Side-chain changes in a nanobody against a Synechocystis tetratricopeptide repeat protein

Target sequence: MKDYKGAISDFSSAIVTNSQSAVAYNFRGLAKSYLGEHKSAIVDFSKAIAIESSDFAIYNSIGIAEHCLKQYIGAIGDYDKAIEINSQFAITYNRRGVAKHYLGDYKGAIADYNKALQVNPDYTEAKENKAVTESKIGRQWRFW

Starting nanobody (VHH) sequence: EVQLVESGGGLVQAGGSLRLSCVASGITFSSPYMAWYRQPPGNERDWVATILHDITVYADSVKGRFTVSRDNAKNTLYLQMNSLEPEDTATYYCWDRRHSIWGQGTLVTVSS

A model of the two together, with the target as the first chain:
Amino acid sequence: MKDYKGAISDFSSAIVTNSQSAVAYNFRGLAKSYLGEHKSAIVDFSKAIAIESSDFAIYNSIGIAEHCLKQYIGAIGDYDKAIEINSQFAITYNRRGVAKHYLGDYKGAIADYNKALQVNPDYTEAKENKAVTESKIGRQWRFW
Amino acid sequence: EVQLVESGGGLVQAGGSLRLSCVASGITFSSPYMAWYRQPPGNERDWVATILHDITVYADSVKGRFTVSRDNAKNTLYLQMNSLEPEDTATYYCWDRRHSIWGQGTLVTVSS
């Protein structure tokens, strides 16, 4: 069993020792995110980005935390940045698609699921998300 | 291109107040996360305050004395600094996470 409160304590101590450790802020943010402390996690992730701005995985983590807060426009913006840094990570396209789905941009969501499948054709979650989103726009009835 | 310009720094006596402004400009601008940082003379840049959507978060050293706010219509981030102490002497920077950009900084000097 992971001890997320213990991890937060350990990384907080590391940050006192070195306040310029992007790694420590990132991992404390991850621990907070697992505990559901999404606002606090985003602050830690953003402190990590302020130190090292080229880590697409941190932007992806911020997007996930914003999605959990139902801040879908913000989540898409952070996924956009993650994709700008690394366009070959299928998971980010899939997550941006899910955020677009919750905003009602179903065509934009399907485009992102297709990009996820272009990067990883065996990505089962993206296939399933695509099918769910297609059902919302009544795609099957259009063939009649 | 997005550009950040800070203003409002200066010399102030301990116990005094200043209001810093950070004006964002460029072709496109949208950021849910902006922050103030400060760099004391001879030291590393430290986090001061964050505005994230509708919430604000502060470093312990400034909590209760500083207030961050934002006017989206003016693309301006503010830092109201009250009860200033000599330890608040620093160059203050605004930061925009979306574009990973810093302003040029505005110097605040608090004399005892």

The site on this tetratricopeptide repeat protein is mostly helical. It offers the target's nonpolar Ile42, Val43, Ile49 and Ile62, the hydroxyls of Ser46 and Tyr59, and the acidic Glu66 and Asp78. The starting nanobody meets it with all three CDR loops and part of its framework. Residues are numbered sequentially along each chain, not by an antibody scheme. All structures and outcomes here come from computational prediction of the interface, and none has been measured.

The binder's Arg98, in CDR3, only grazes the target's Gly77 and Lys81. What does Arg98Tyr do? Predicted binding is much weaker, and the change is dropped. The binder can no longer be placed reliably, so there are no new contacts to explain the loss, though a rigid ring may be hard to accommodate here.

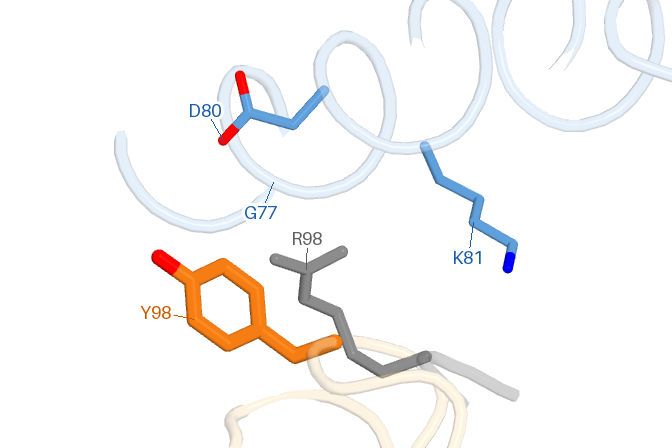
Arg98Tyr near the target's Gly77, Asp80 and Lys81, with the old side chain in gray, the new one in orange and target residues in blue. Here and below, any dashes link polar atoms that lie close in one sampled model; the discussion ignores those that don't recur across predictions.

The binder's Ser100, also in CDR3, hydrogen-bonds to the target's Tyr59. How does Ser100Gln fare? It comes out behind in the prediction and is set aside. Glutamine keeps the bond and reaches the target's Lys81, but the binder's framework loses a backbone hydrogen bond from Arg45 to the target's Gln20 and a contact from Trp102 to the target's Ala50. The longer side chain may disturb how the binder sits.

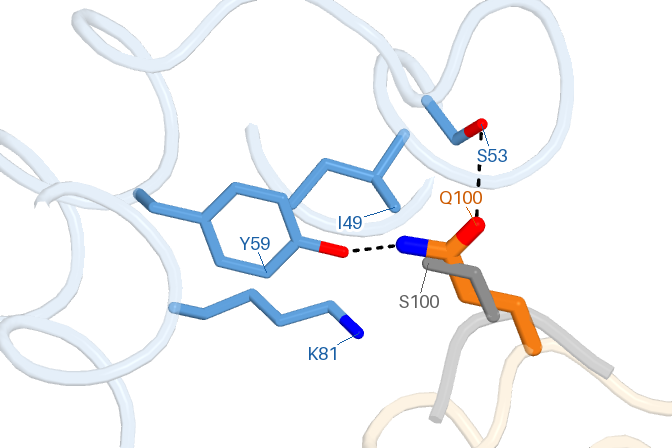
Ser100Gln with the target's Ser53, Tyr59 and Lys81.

In CDR2, the binder's Leu52 rests against the target's Ile42. What follows from Leu52Arg? Computed binding goes down sharply, so leucine stays. The model finds no dependable arrangement for the complex. A long, positively charged side chain may fit poorly beside Ile42, but no contacts confirm this.

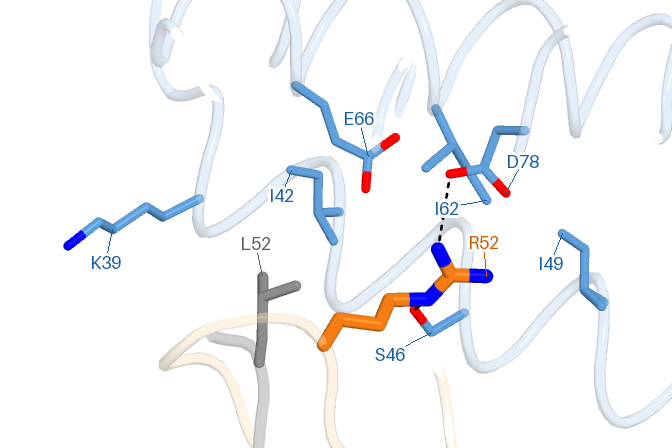
Leu52Arg with the target's Lys39, Ile42 and Glu66.

What if the same leucine, lying against the target's Ile42, undergoes Leu52Asn? This is predicted to weaken binding and is not kept. Asparagine hardly reaches Ile42, and hydrogen bonds disappear between the binder's His53 and the target's Glu66 and between the binder's Ser100 and the target's Tyr59. Those indirect losses may account for the result.

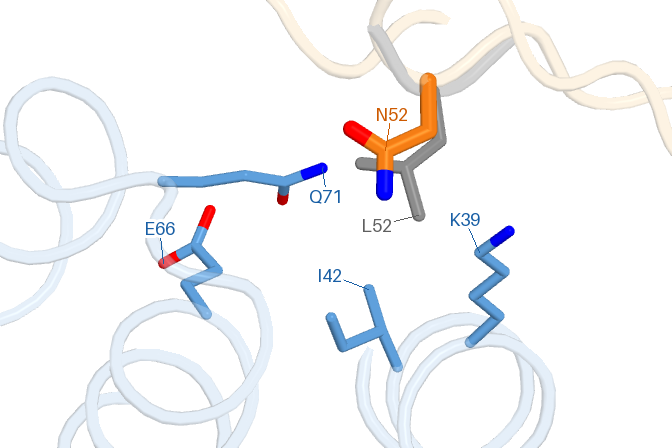
Leu52Asn with the target's Ile42, Glu66 and Gln71.

How does Ser100Phe turn out, given the binder serine's hydrogen bond to the target's Tyr59? Predicted affinity decreases, and the change is discarded. The binder's placement becomes uncertain. Phenylalanine cannot make serine's hydrogen bond and, like glutamine, may be too large for the position.

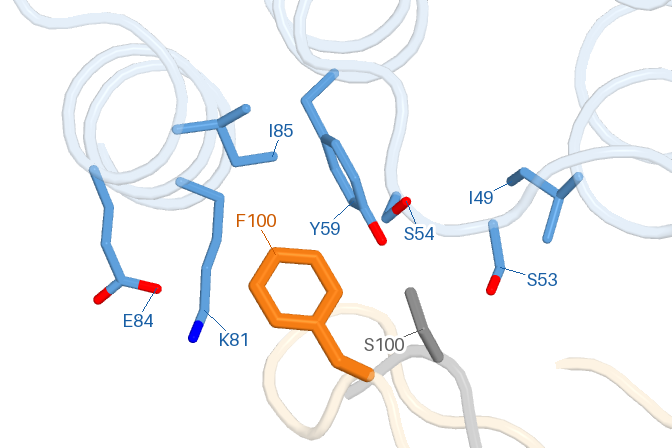
Ser100Phe with the target's Ser53, Ser54 and Tyr59.

And what does Ser100Thr do at that partner of the target's Tyr59? Predicted binding is stronger, making this the best design so far. The Tyr59 bond is absent from this model, but threonine lies against the target's Ser53, and the binder's Arg97 gains contact with the target's Ile49. An added methyl group probably supplies packing without the bulk of glutamine or phenylalanine.

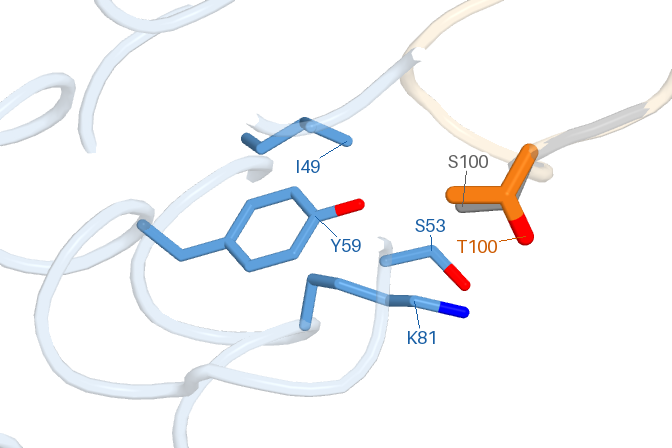
Ser100Thr with the target's Ile49, Ser53 and Tyr59.

With Thr100 in place, the binder's Leu52 still contacts the target's Ile42. What is the effect of Leu52Asp? Predicted affinity is about unchanged, and leucine is retained. Aspartate only brushes Ile42, so close nonpolar contact here seems dispensable. Unlike asparagine, it costs no hydrogen bonds elsewhere, although the two are tested in slightly different backgrounds.

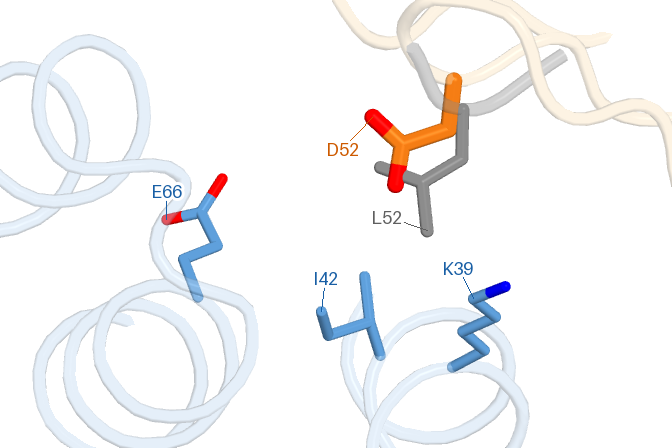
Leu52Asp with the target's Lys39, Ile42 and Glu66.

The binder's Arg98 sits just within reach of the target's Gly77, Asp80 and Lys81. Does Arg98Leu matter? Computed binding holds roughly level, and the change is not adopted. Leucine makes only a glancing contact with Lys81. Arginine's charge seems to contribute little, which suggests that the earlier trouble with tyrosine comes from the ring itself.

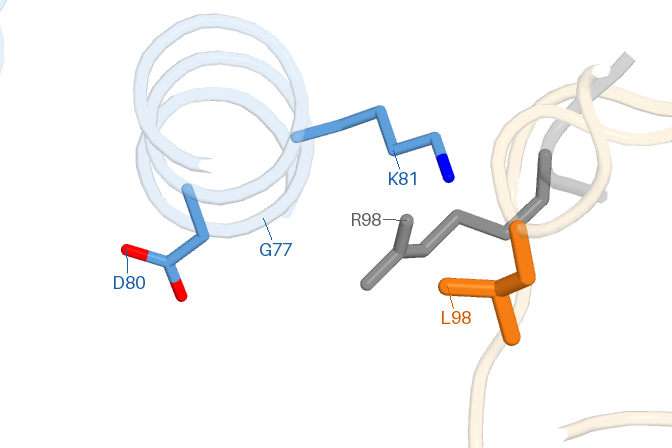
Arg98Leu with the target's Gly77, Asp80 and Lys81.

The binder's Thr50, in CDR2, has only faint contact with the target's Val43. What comes of Thr50Ser? The design comes out behind in the prediction, so threonine remains. Serine hydrogen-bonds to the target's Ser46, and the binder moves, gaining further bonds to Ser46 while its Glu44 and Arg45 leave the target's Gln20. The new bonds apparently do not repay the cost of that rearrangement or of the missing methyl group.

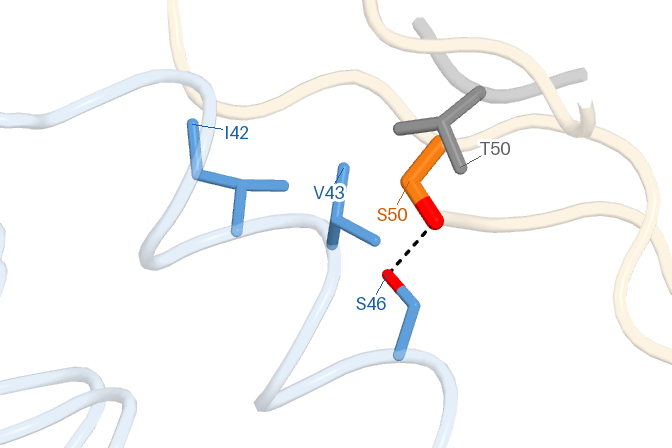
Thr50Ser with the target's Ile42, Val43 and Ser46.

In CDR3, the binder's Arg97 forms salt bridges with the target's Glu66 and Asp78, hydrogen-bonds to Ser46 and lies along Ile49 and Ile62. How does Arg97Lys compare? Predicted binding is weaker, and the change is rejected. Lysine keeps the Asp78 salt bridge, touches Tyr59 and bonds to the backbone of Gly74, but gives up arginine's other partners as the binder slides away from Gln20. Charge alone seems insufficient here, and the shape of the side chain probably matters.

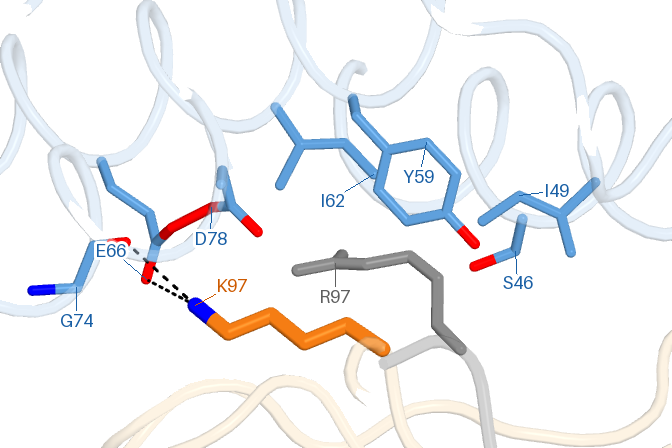
Arg97Lys with the target's Ser46, Tyr59, Glu66, Gly74 and Asp78.

What happens with Leu52Thr, at the binder's CDR2 contact with the target's Ile42? Predicted affinity decreases steeply, and leucine again stays. No trustworthy placement emerges, leaving the cause unclear. Since the small, polar aspartate is tolerated, lost nonpolar contact is an incomplete explanation, and threonine's branching next to the backbone may distort the loop.

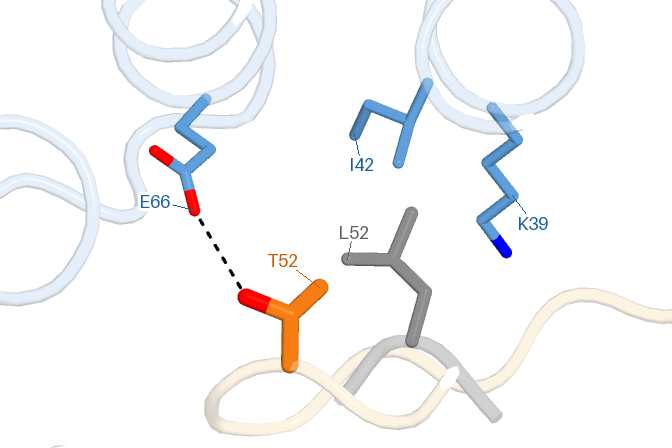
Leu52Thr with the target's Lys39, Ile42 and Glu66.

The binder's Tyr33, in CDR1, leans on the target's Val43 and Ser46. What does Tyr33Phe bring? Computed binding goes up by a large margin, and the best design so far now carries Tyr33Phe/Ser100Thr. The binder settles into a new position with the ring against the target's Phe45, Ile49 and Ile62. Its framework Tyr37 gains contact with Ser46 and Ile49, including a hydrogen bond to the Ser46 backbone, while the Gln20 contacts are lost. Without a hydroxyl to satisfy, the ring can probably bury itself more easily in this nonpolar patch.

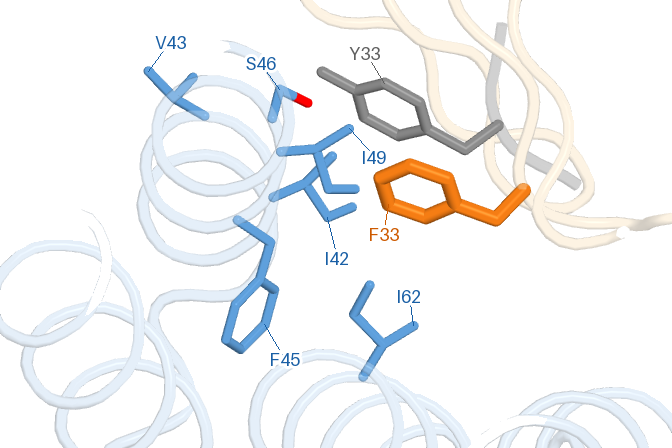
Tyr33Phe with the target's Val43, Phe45, Ser46, Ile49 and Ile62.

The binder's Val57, in CDR2, now nestles against the target's Lys39, Ile42 and Val43. How does Val57Gln fare? It is predicted to weaken binding greatly and is abandoned. The binder docks in a different way, with glutamine touching the target's Gln71 and Ile73 and bonding to the backbone of Lys70, Tyr72 and Ile73. A longer polar side chain probably cannot replace valine on its largely nonpolar patch.

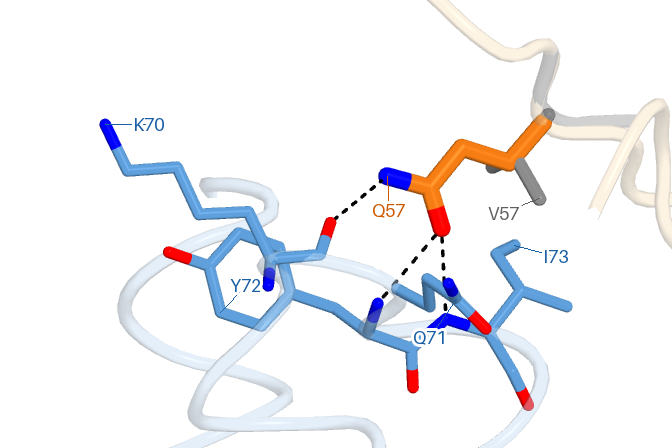
Val57Gln, with the old binder laid onto the new pose, beside the target's Lys70, Gln71, Tyr72 and Ile73.

In the current arrangement, the binder's Arg97 forms a salt bridge with the target's Asp78, touches Tyr59 and Gly77, and makes hydrogen bonds involving backbone atoms with Gly77 and Lys81. What does Arg97His do? Predicted affinity increases, and His97 joins the best design so far. Histidine lies against the target's Tyr59 and Ile62 and bonds to Tyr59 through its own backbone. The binder's Arg98 now engages the target's Gly74 and Gly77, while its His53 trades a bond to Gln71 for packing against Glu66. A compact ring may suit this spot better than a long, flexible chain.

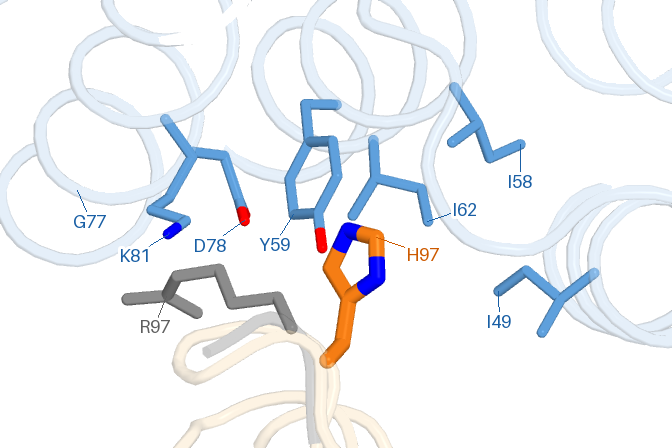
Arg97His with the target's Tyr59, Ile62, Gly77 and Asp78.

The binder's Arg98 now has a salt bridge to the target's Asp78, a hydrogen bond to the Gly74 backbone and contact with Gly77. What is the result of Arg98Ser? Predicted binding stays much the same, and arginine is kept. Serine loses all of these and merely skims Lys81. The polar contacts may be worth little more than the cost of displacing water and immobilizing arginine.

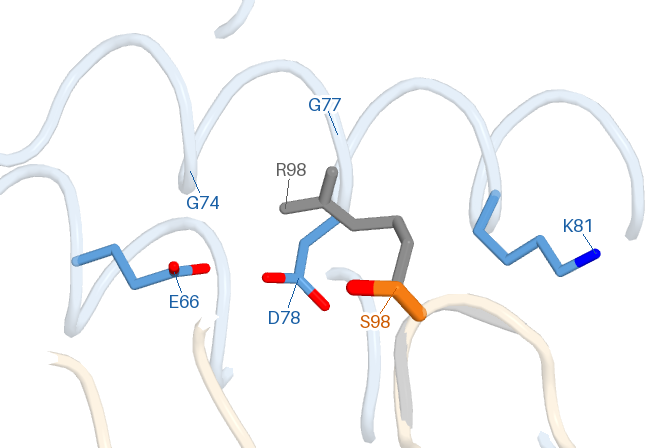
Arg98Ser with the target's Gly74, Gly77, Asp78 and Lys81.

The binder's Thr56, in CDR2, is in marginal contact with the target's Lys39. Does Thr56Asp make a difference? Computed binding hardly moves, so the change is not carried forward. Aspartate remains just as peripheral and forms no salt bridge, probably because it is too far from the lysine's charged tip.

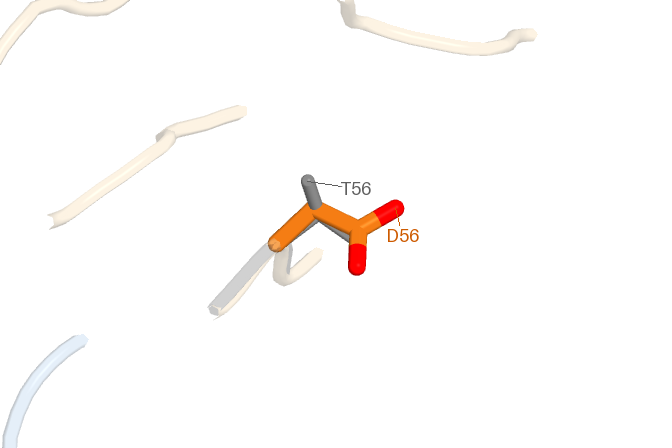
Thr56Asp, with no target residue close enough to be drawn.

The binder's His97 rests on the target's Tyr59 and Ile62, with a backbone hydrogen bond to Tyr59. How does His97Phe compare? It comes out behind in the prediction, and histidine stays. Phenylalanine keeps these contacts and adds the target's Ile49, Ile58 and Asp78, but the binder's His53 loses its packing against Glu66 and its Trp102 loses Ile49. The larger ring may displace its neighbors, and it puts a nonpolar group beside an acid.

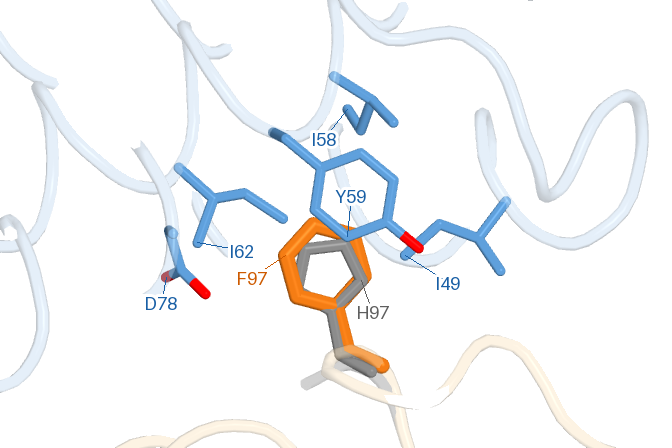
His97Phe with the target's Ile49, Ile58, Tyr59, Ile62 and Asp78.

The best design overall carries Tyr33Phe/Arg97His/Ser100Thr. Its predicted binding is much stronger than that of the starting nanobody, and its interface is modelled with confidence.

Final nanobody sequence: EVQLVESGGGLVQAGGSLRLSCVASGITFSSPFMAWYRQPPGNERDWVATILHDITVYADSVKGRFTVSRDNAKNTLYLQMNSLEPEDTATYYCWDHRHTIWGQGTLVTVSS

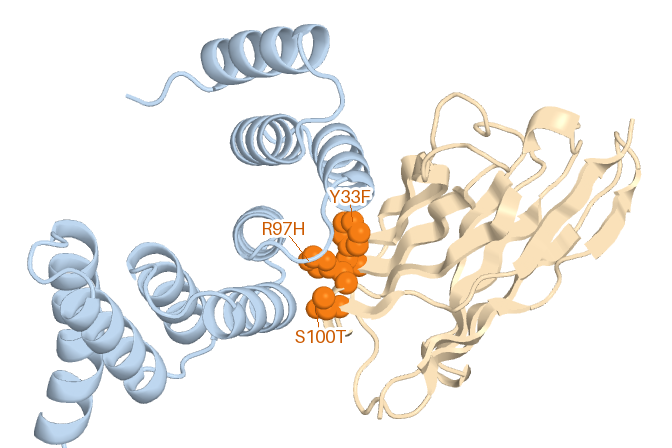
The whole final complex, with the target in pale blue, the binder in pale orange and the side chains that differ from the start as orange spheres.

The predictions favor a binder that covers the target's nonpolar patches with well-fitted side chains. The target's Ile49 and Ile62 are best met by a ring without a hydroxyl at binder position 33, and its Tyr59 and Ile62 by a compact, polar histidine at 97. Position 100 favors a small threonine, which in the final model touches the target's Ser54 and hydrogen-bonds to Tyr59. The binder's Val57 supplies a short nonpolar contact with the target's Ile42 and Val43, and Thr50 is preferred to serine beside Ser46. The binder's Tyr37, Trp47, His53, Ile55, Trp95 and Trp102 complete the modelled interface, though no step tests them directly.

The predictions disfavor glutamine at 57, large side chains at 100, lysine or phenylalanine at 97, and tyrosine at 98, a position that otherwise tolerates leucine or serine. Position 52 accepts leucine or aspartate but not arginine, asparagine or threonine, and an acid at 56 adds nothing. On this target, extra contacts or salt bridges do not by themselves raise predicted affinity, so each change is best judged by how the whole binder sits afterward.